Mutating an antibody against a biotin carboxyl carrier protein

The target was the biotin carboxyl carrier protein subunit of acetyl-CoA carboxylase from Bacillales, possibly just one domain of it. The site lay across several strands and the adjoining loops. All the structures and changes in binding described here came from computation, with nothing measured.

The target sequence was: MRIISSVSGTVNRLYVKEGQNVALNSIVAIIESMKMEIPIESNSVGKVIQLKVKIGEFVNEGDEIIELEK

The starting antibody Fv, numbered sequentially along each chain, was: VH: QVQLVQSGAEVKKPGASVKVSCKASGYDIEFEGVNWVRQATGQGLEWMGGMIPVAELEGYAQKFQGRVTMTTNTAISTAYMELSSLRSEDTAVYYCVRGQRVNANGRLATFLDPWGQGTLVTVSS VL: QSVLTQPPSASGTPGQRVTISCSGSSSNIGSYFVSWYQQLPGTAPKLLIYSNNKRPSGVPDRFSGSKSGTSASLAIGGLQSEDEADYYCAAVGGSSDGYAVFGGGTRLTVL

Modelled complex:
């Protein structure tokens, strides 16, 4: 399961780490786009396998930021 | 149920330091963190700072820069606020509070809930 | 003093509707969501309104919030004696979760 960025922007915050269980619709990251703080929610329940990005990294809309265990 | 329980009242002399503890239950302080707000007797609320350990985030209001340190021990779900070089105007009730995050139509909204019961710190001259 | 401006006091009689204003700027209320806190005498503040106009579970629907431009308002309909309290607006935002600027507080008296 892949959590993707809904916008292009800079990763401002990550609120999860590898091994953590996340709930549906929990806010897992903040992307700063055009000086706005855009929350990224988990689209599923799962355990974080990998963080694909780091704070300060630029991402494009559609880039995977977090991978969850199926 | 989320609950924040604070250490007991303290009496300090000017120039001393105080460290207030805040034990969280029902949520994980590593991921949601803790904020600190104080209120002098008969006065308003004043945000002091906050931290979210997983995000490596810590911020202090400019007024307290250099005098305040906020730390956590996530293994025991406890946050601490230490204020040094105490003055009589630091006499106040000190609250810990969780900062909640919600998605409000595509924008981040945050608010403060729940609050600890408060810790009275009296600085006697 | 406080970044957000509230009237220092307000009053009403049981059954009336009371409003409490909160004035800020483009850098706080204009950019971020407003929350309101009720503080009964001798107690910790309690969340009353979040995200400008949302009520948490357990808050009666006679409490409502609104925001327009750089100002916010709390309305209390059907005023009751237990509503006698201090009320604070806050704007919480920026890159730091939980960063808050508060209004100076409004003491509501129920006559």
């Amino acid at each position: 399961m892949r959590i993707i960025s809904s916008v292009s922007g800079t990763v401002n915050r990550l609120y999860v780490k590898e091994g953590q269980n996340v709930a549906l619709n929990s806010i897992v990251a903040i992307i700063e786009s055009m000086k706005m703080e855009i929350p990224i929610e988990s689209n599923s329940v799962g355990k974080v396998i990998q963080l694909k990005v780091k704070i300060g990294e630029f991402v494009n809309e559609g880039d995977e930021i977090i991978e969850l265990e199926k | 149920q989320v609950q924040l329980v604070q250490s007991g009242a303290e009496v300090k002399k000017p120039g001393a330091s105080v460290k207030v503890s805040c034990k969280a239950s029902g949520y994980d302080i590593e991921f949601e963190g803790v904020n600190w707000v104080r209120q002098a007797t008969g006065q308003g609320l004043e945000w002091m700072g906050g931290m979210i350990p997983v995000a490596e985030l810590e911020g202090y209001a400019q007024k307290f820069q250099g005098r305040v340190t906020m730390t956590t021990n996530t293994a025991i779900s406890t946050a601490y606020m230490e204020l040094s070089s105490l003055r009589s105007e630091d006499t106040a009730v000190y609250y810990c509070v969780r900062g909640q995050r919600v998605n409000a139509n595509g924008r981040l909204a945050t608010f403060l809930d729940p609050w600890g019961q408060g810790t009275l710190v009296t600085v006697s001259s | 003093q406080s970044v957000l401006t509230q009237p220092p006091s307000a009053s009403g009689t049981p059954g009336q509707r009371v409003t409490i204003s909160c004035s800020g700027s483009s850098s706080n209320i204009g950019s971020y969501f407003v929350s309101w806190y009720q503080q009964l005498p001798g107690t910790a503040p309690k969340l009353l309104i979040y995200s400008n106009n949302k009520r948490p579970s357990g808050v009666p629907d006679r409490f409502s919030g609104s925001k327009s431009g750089t100002s916010a308002s709390l309305a209390i309909g059907g005023l009751q004696s237990e509503d006698e309290a201090d009320y604070y607006c806050a704007a919480v935002g920026g890159s730091s979760d939980g960063y808050a600027v508060f209004g100076g507080g409004t003491r509501l008296t129920v006559l």

Antibody residues carry a VH or VL label, and unlabelled residues belong to the target. At the start, the first two VH loops lay over Tyr15, Val16, Lys17 and Gln20 and reached Arg13. The third touched Tyr15 and extended across Ile30, Met36, Glu37, Pro39 and Glu41, while VL Ser95 met Arg13 and Glu37.

The first mutant, VH I52V with VH E56D, came out ahead in the prediction. Each side chain became one carbon shorter. VH Val52 rested against Tyr15 as the isoleucine had, and neither acid at VH 56 made a lasting contact, so the contacts left the gain unexplained. This became the parent sequence.

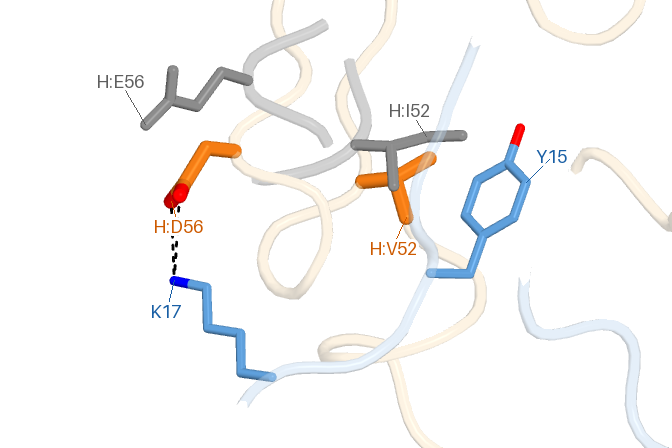
VH I52V and E56D are shown near Tyr15 and Lys17, with old side chains gray, new ones orange and target residues blue. These views use one predicted model apiece and draw its polar contacts as dashes; the text goes by what most predictions agree on, which may be fewer bonds.

VH V54L with VL F33Y ranked worse and was dropped. The valine had lain against Tyr15, Val16 and Lys17, whereas the longer leucine met Lys17 and Gln20 and made a backbone hydrogen bond to Lys17. VL 33 stayed clear of the target, but VL Ser95 lost hydrogen bonds to Asn12 and Arg13, which may have mattered.

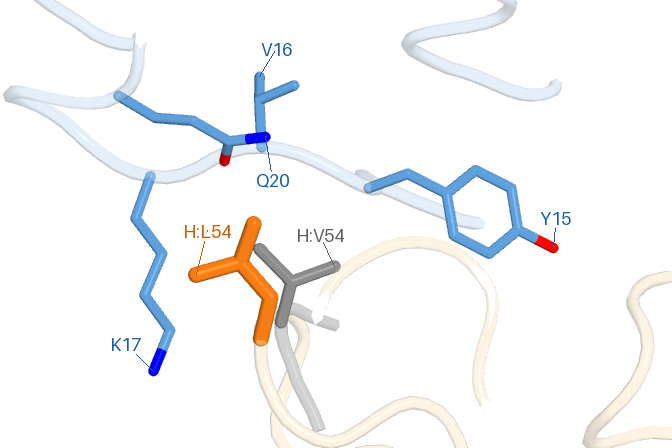
VH V54L is shown with Tyr15, Val16, Lys17 and Gln20.

VH D56L with VL Y32A was predicted to be very damaging, and the parent sequence stayed. The first mutation removed a negative charge near Lys17, though no steady contact, and the second removed a ring that grazed Glu37. Hydrogen bonds from VH Asn103 to Glu41 and from VL Ser95 to Asn12 and Arg13 disappeared, suggesting a wider disturbance.

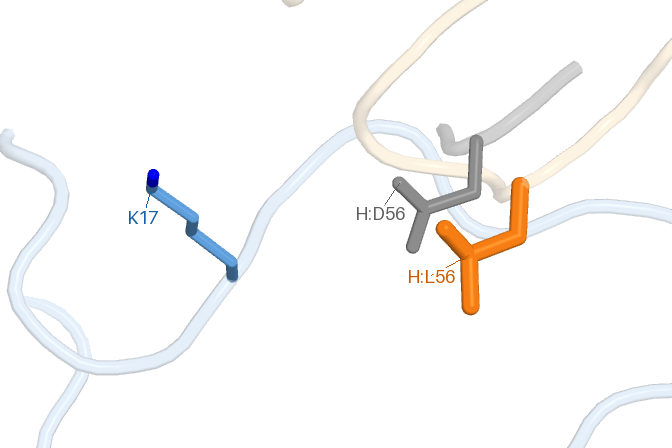
VH D56L is shown beside Lys17.

VH A109S with VL G98I came out behind and was set aside. Neither position engaged the target before or after. However, neighbouring VH Leu108 lost its packing and its backbone-to-backbone hydrogen bond with Glu37, and VL Ser95 lost its bond to Arg13, perhaps because the loops had shifted.

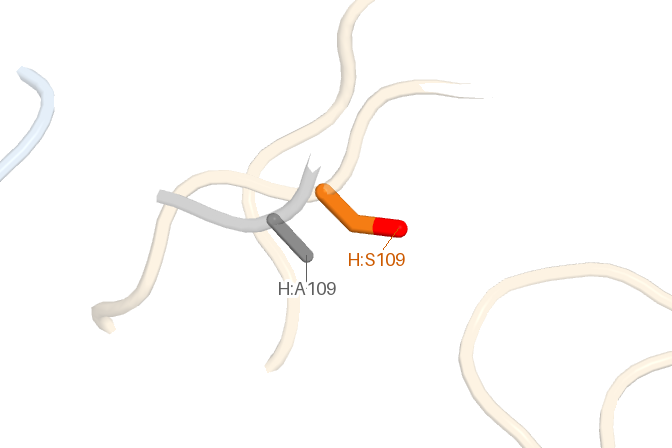
VH A109S is shown with no target residue close enough to draw.

The combination of VH V34I, V54L and A109S with VL V92A ranked better and became the parent sequence. Of these positions, only VH 54 touched the target, trading Tyr15, Val16 and Lys17 for Gln20. VH Phe31 left Gln20 for Tyr15 and Ser26, while VH Val52 loosened from Tyr15 and VH Asn103 lost its bond to Glu41. The new seating of the phenylalanine may have helped, but no single mutation could be credited. Two had already appeared in unsuccessful pairs.

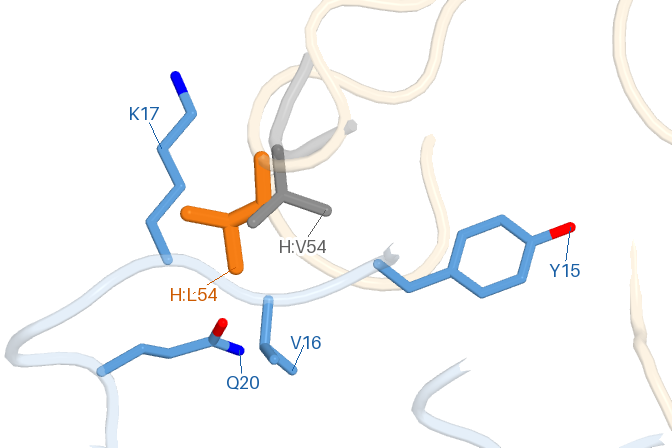
VH V54L is shown among Tyr15, Val16, Lys17 and Gln20.

VH N105G with VL F33Y fell far behind in the prediction and was discarded. Neither position contacted the target in either form. Elsewhere, VH Glu30 replaced VH Asp56 in a salt bridge that the parent sequence made with Lys17, VH Leu54 moved from Gln20 to Tyr15, and VH Phe31 left Ser26. Both mutants carrying VL F33Y had fared poorly, although it was never tested alone.

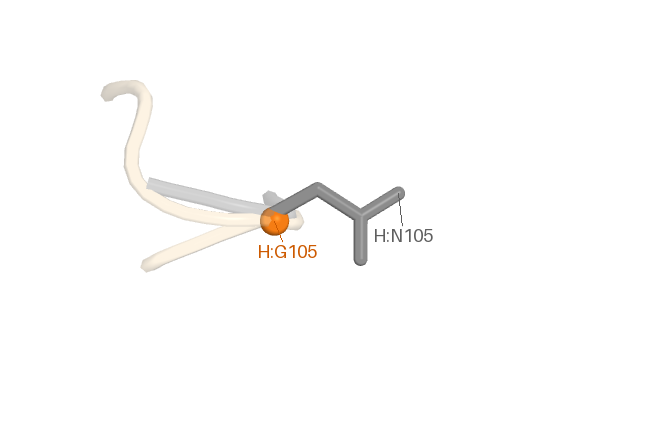
VH N105G is shown without any target residue in drawing range.

VH V52A, A55P and L57S, together with VL D97S, ranked far worse and were not kept. The smaller residues gave up light contacts from VH 52 to Tyr15 and VL 97 to Arg13, as well as the packing of VH Leu57 on Arg13. VH Pro55 met the target's Ile55 instead of Tyr15, and VH Phe31 also left Tyr15. Uncovering that ring and the arginine's hydrocarbon stem was a plausible cost.

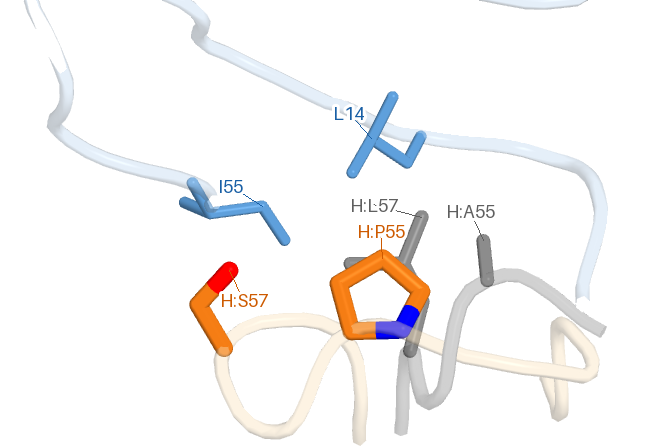
VH A55P and L57S are shown with the target's Leu14 and Ile55, the old binder laid onto the new pose.

VH P53M with VH R101K was predicted to be severely damaging, leaving the parent sequence in place. VH Pro53 had brushed Lys17 and VH Arg101 had rested on Tyr15, but the mutant could not be placed reliably. Lysine keeps the charge of arginine without the flat guanidinium group that suits aromatic rings, and losing proline could have loosened its loop.

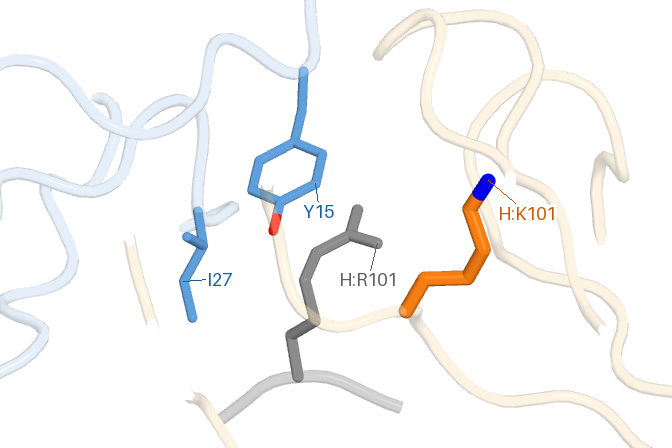
VH R101K is shown near Tyr15 and Ile27, with the mutant overlaid on the earlier pose.

VH R101P with VL D97K came out far behind and was rejected. The model found no dependable binding arrangement, so new contacts could not be read. Proline lacks the reach that VH Arg101 had toward Tyr15, and lysine put a positive charge where VL Asp97 had skimmed Arg13. Either could have been responsible.

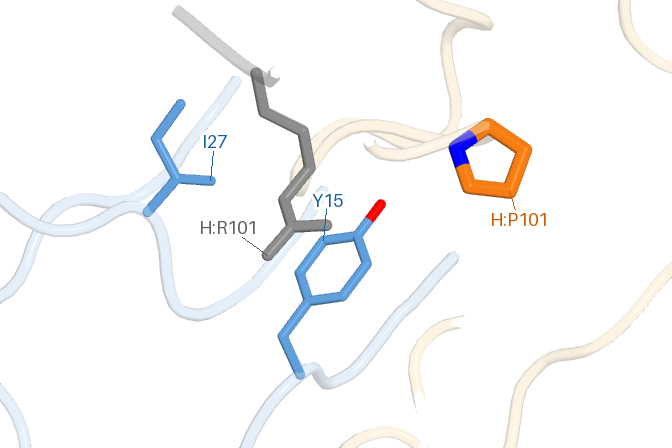
VH R101P is shown near Tyr15 and Ile27, superimposed on the earlier pose.

VH F31Y with VH R107W ranked much worse and was not carried forward. VH Phe31 had nestled against Tyr15, Val16 and Ser26, and VH Arg107 against Met36. The mutant's position on the target was uncertain, but an added hydroxyl in that nook, or a bulky indole replacing a flexible chain, might have fitted badly.

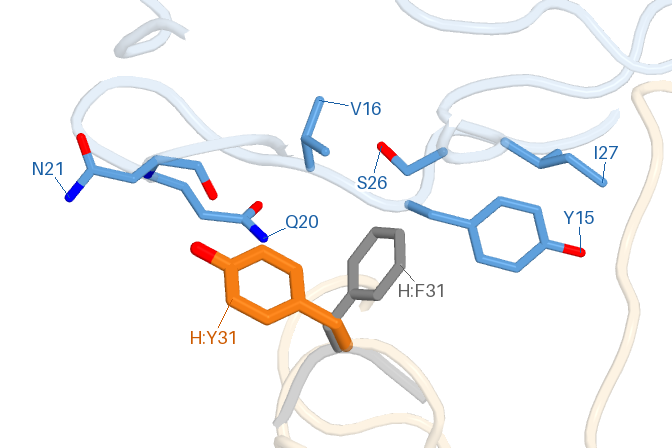
VH F31Y is shown on the earlier pose, among residues including Tyr15, Val16 and Ser26.

VL G93K with VL G98I was predicted to be advantageous and became the parent sequence. Neither new side chain held a steady target contact. Yet VL Ser95 gained a hydrogen bond to Arg13, VH Asn103 recovered its bond to Glu41 and VH Leu54 gained Lys17, while VH Phe31 eased off Ser26. Replacing two glycines may have steadied the VL loop, although VL G98I had earlier been part of a losing pair.

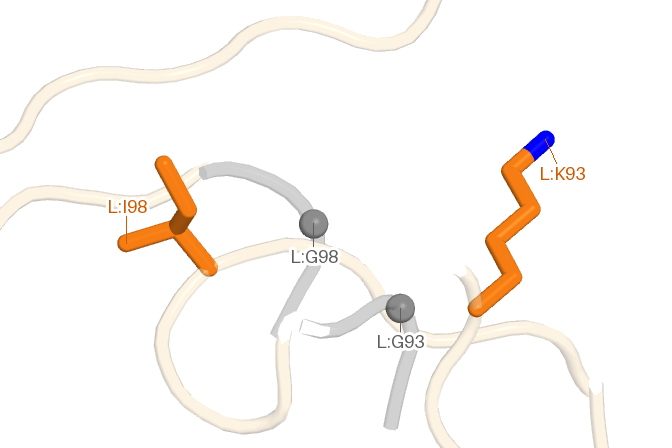
VL G93K and G98I are shown with no target residue near enough to include.

VH G99L, Q100R and N105G together came out ahead, giving a new parent sequence. All three lay in the third VH loop without engaging the target, and the contacts offered no explanation. An effect on loop shape was possible. VH N105G had ranked far worse in different company, so that earlier result was no verdict on the mutation itself.

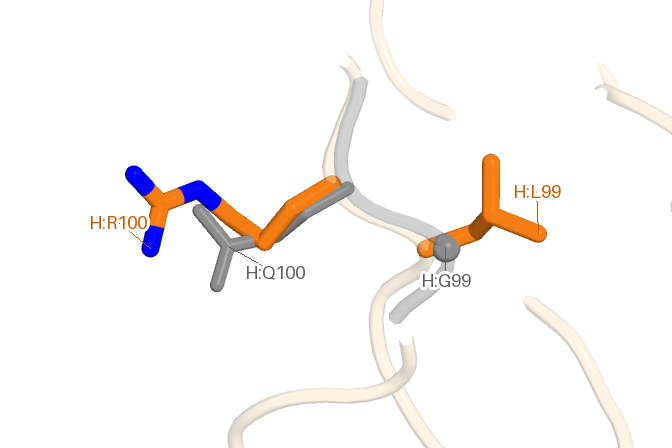
VH G99L and Q100R are shown with the target out of drawing range.

VH R101L with VL I98W ranked far worse, and the parent sequence was retained. VH Leu101 still lay against Tyr15, and VL Trp98 only grazed Arg13, as the isoleucine had. But VH Val52 and VH Ala55 came off Tyr15, and VH Leu54 left Gln20. New contacts, including a salt bridge from VH Glu30 to Lys17, apparently did not compensate.

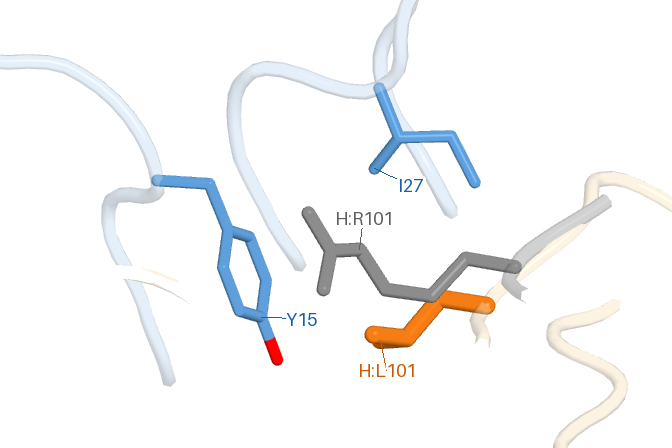
VH R101L is shown beside Tyr15 and Ile27.

VH F31V with VL Y32M was predicted to be strongly damaging and was dropped. Valine kept Tyr15 but no longer reached Val16 or Ser26, and methionine lost the tyrosine's slight touch on Glu37. VH Val52 and VH Ala55 again left Tyr15, as VH Leu54 moved toward it. The phenyl ring may have been organising this whole patch.

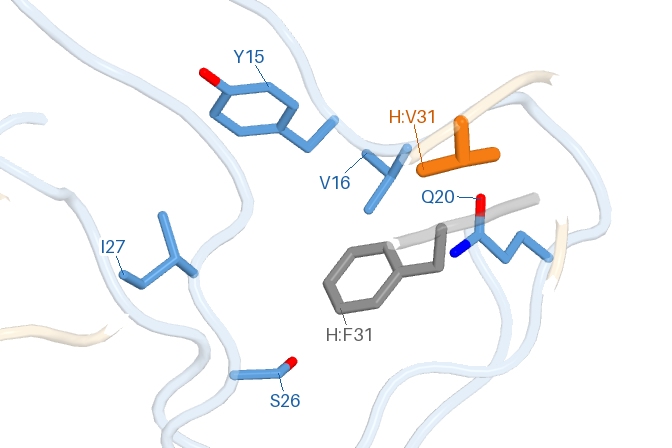
VH F31V is shown with Tyr15, Val16, Gln20, Ser26 and Ile27.

VH N103D, R107F and L108E came out far behind and were not adopted. No trustworthy complex emerged. VH Asn103 had packed against Pro39 and hydrogen-bonded to Glu41, VH Arg107 had covered Met36, and VH Leu108 had lain on Ile30 and Glu37. The two new acids would probably have faced the target's glutamates, with one also replacing a hydrophobic contact.

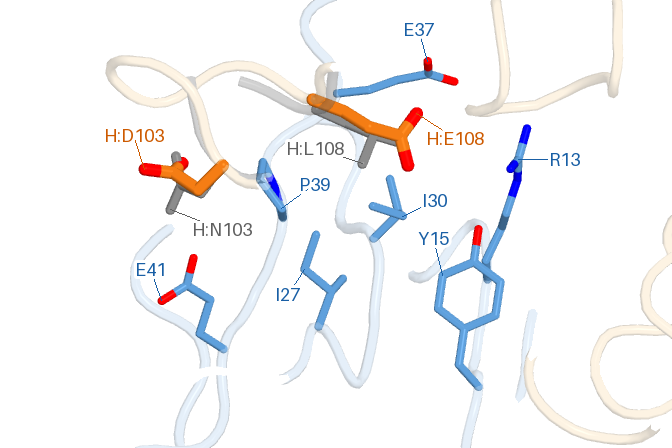
VH L108E and N103D are shown on the earlier pose, with residues including Ile30, Glu37, Pro39 and Glu41.

The best design overall was the parent sequence established by VH G99L, Q100R and N105G. It also carried VH V34I, I52V, V54L, E56D and A109S, and VL V92A, G93K and G98I. It ranked far better than the start, with a confidently predicted interface.

Its sequence was: VH: QVQLVQSGAEVKKPGASVKVSCKASGYDIEFEGINWVRQATGQGLEWMGGMVPLADLEGYAQKFQGRVTMTTNTAISTAYMELSSLRSEDTAVYYCVRLRRVNAGGRLSTFLDPWGQGTLVTVSS VL: QSVLTQPPSASGTPGQRVTISCSGSSSNIGSYFVSWYQQLPGTAPKLLIYSNNKRPSGVPDRFSGSKSGTSASLAIGGLQSEDEADYYCAAAKGSSDIYAVFGGGTRLTVL

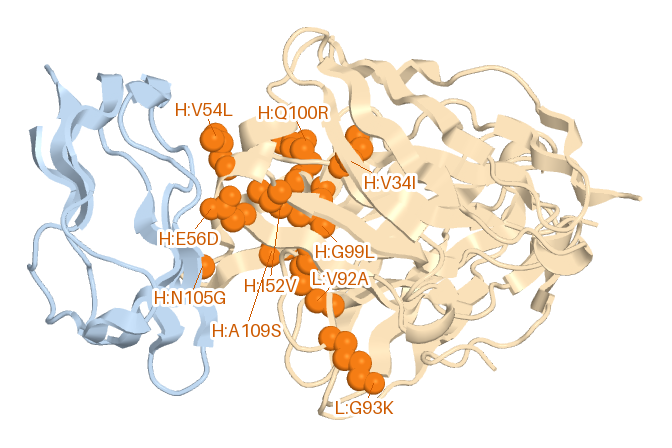
The final complex is shown with the target pale blue, the binder pale orange and the mutated side chains as orange spheres.

So what did this target want? The predictions favored surrounding Tyr15 with phenylalanine at VH 31, small hydrophobic residues at VH 52 and 55, and arginine at VH 101. Beside them, VH Leu54 covered Lys17 and Gln20, and VH Asp56 paired with Lys17. Arg13 was met by VH Leu57, a hydrogen bond from VL Ser95 and a salt bridge from VL Asp97, which also bonded to Tyr15 despite lying close to the like-charged Glu37. Across the site, the predictions favored a neutral hydrogen-bonding side chain at VH 103 for Glu41, arginine at VH 107 over Met36, and leucine at VH 108 on Ile30, with its backbone and VL Ser96 bonding to Glu37.

The predictions argued against replacing VH Phe31, VH Arg101 or VL Tyr32, removing the acids at VH 56 and VL 97, putting aromatics at VH 107, and adding acids at VH 103 and 108. Because mutations always came in groups, these remained inferences. The gains came from conservative mutations at the interface and from mutations in the supporting positions around it.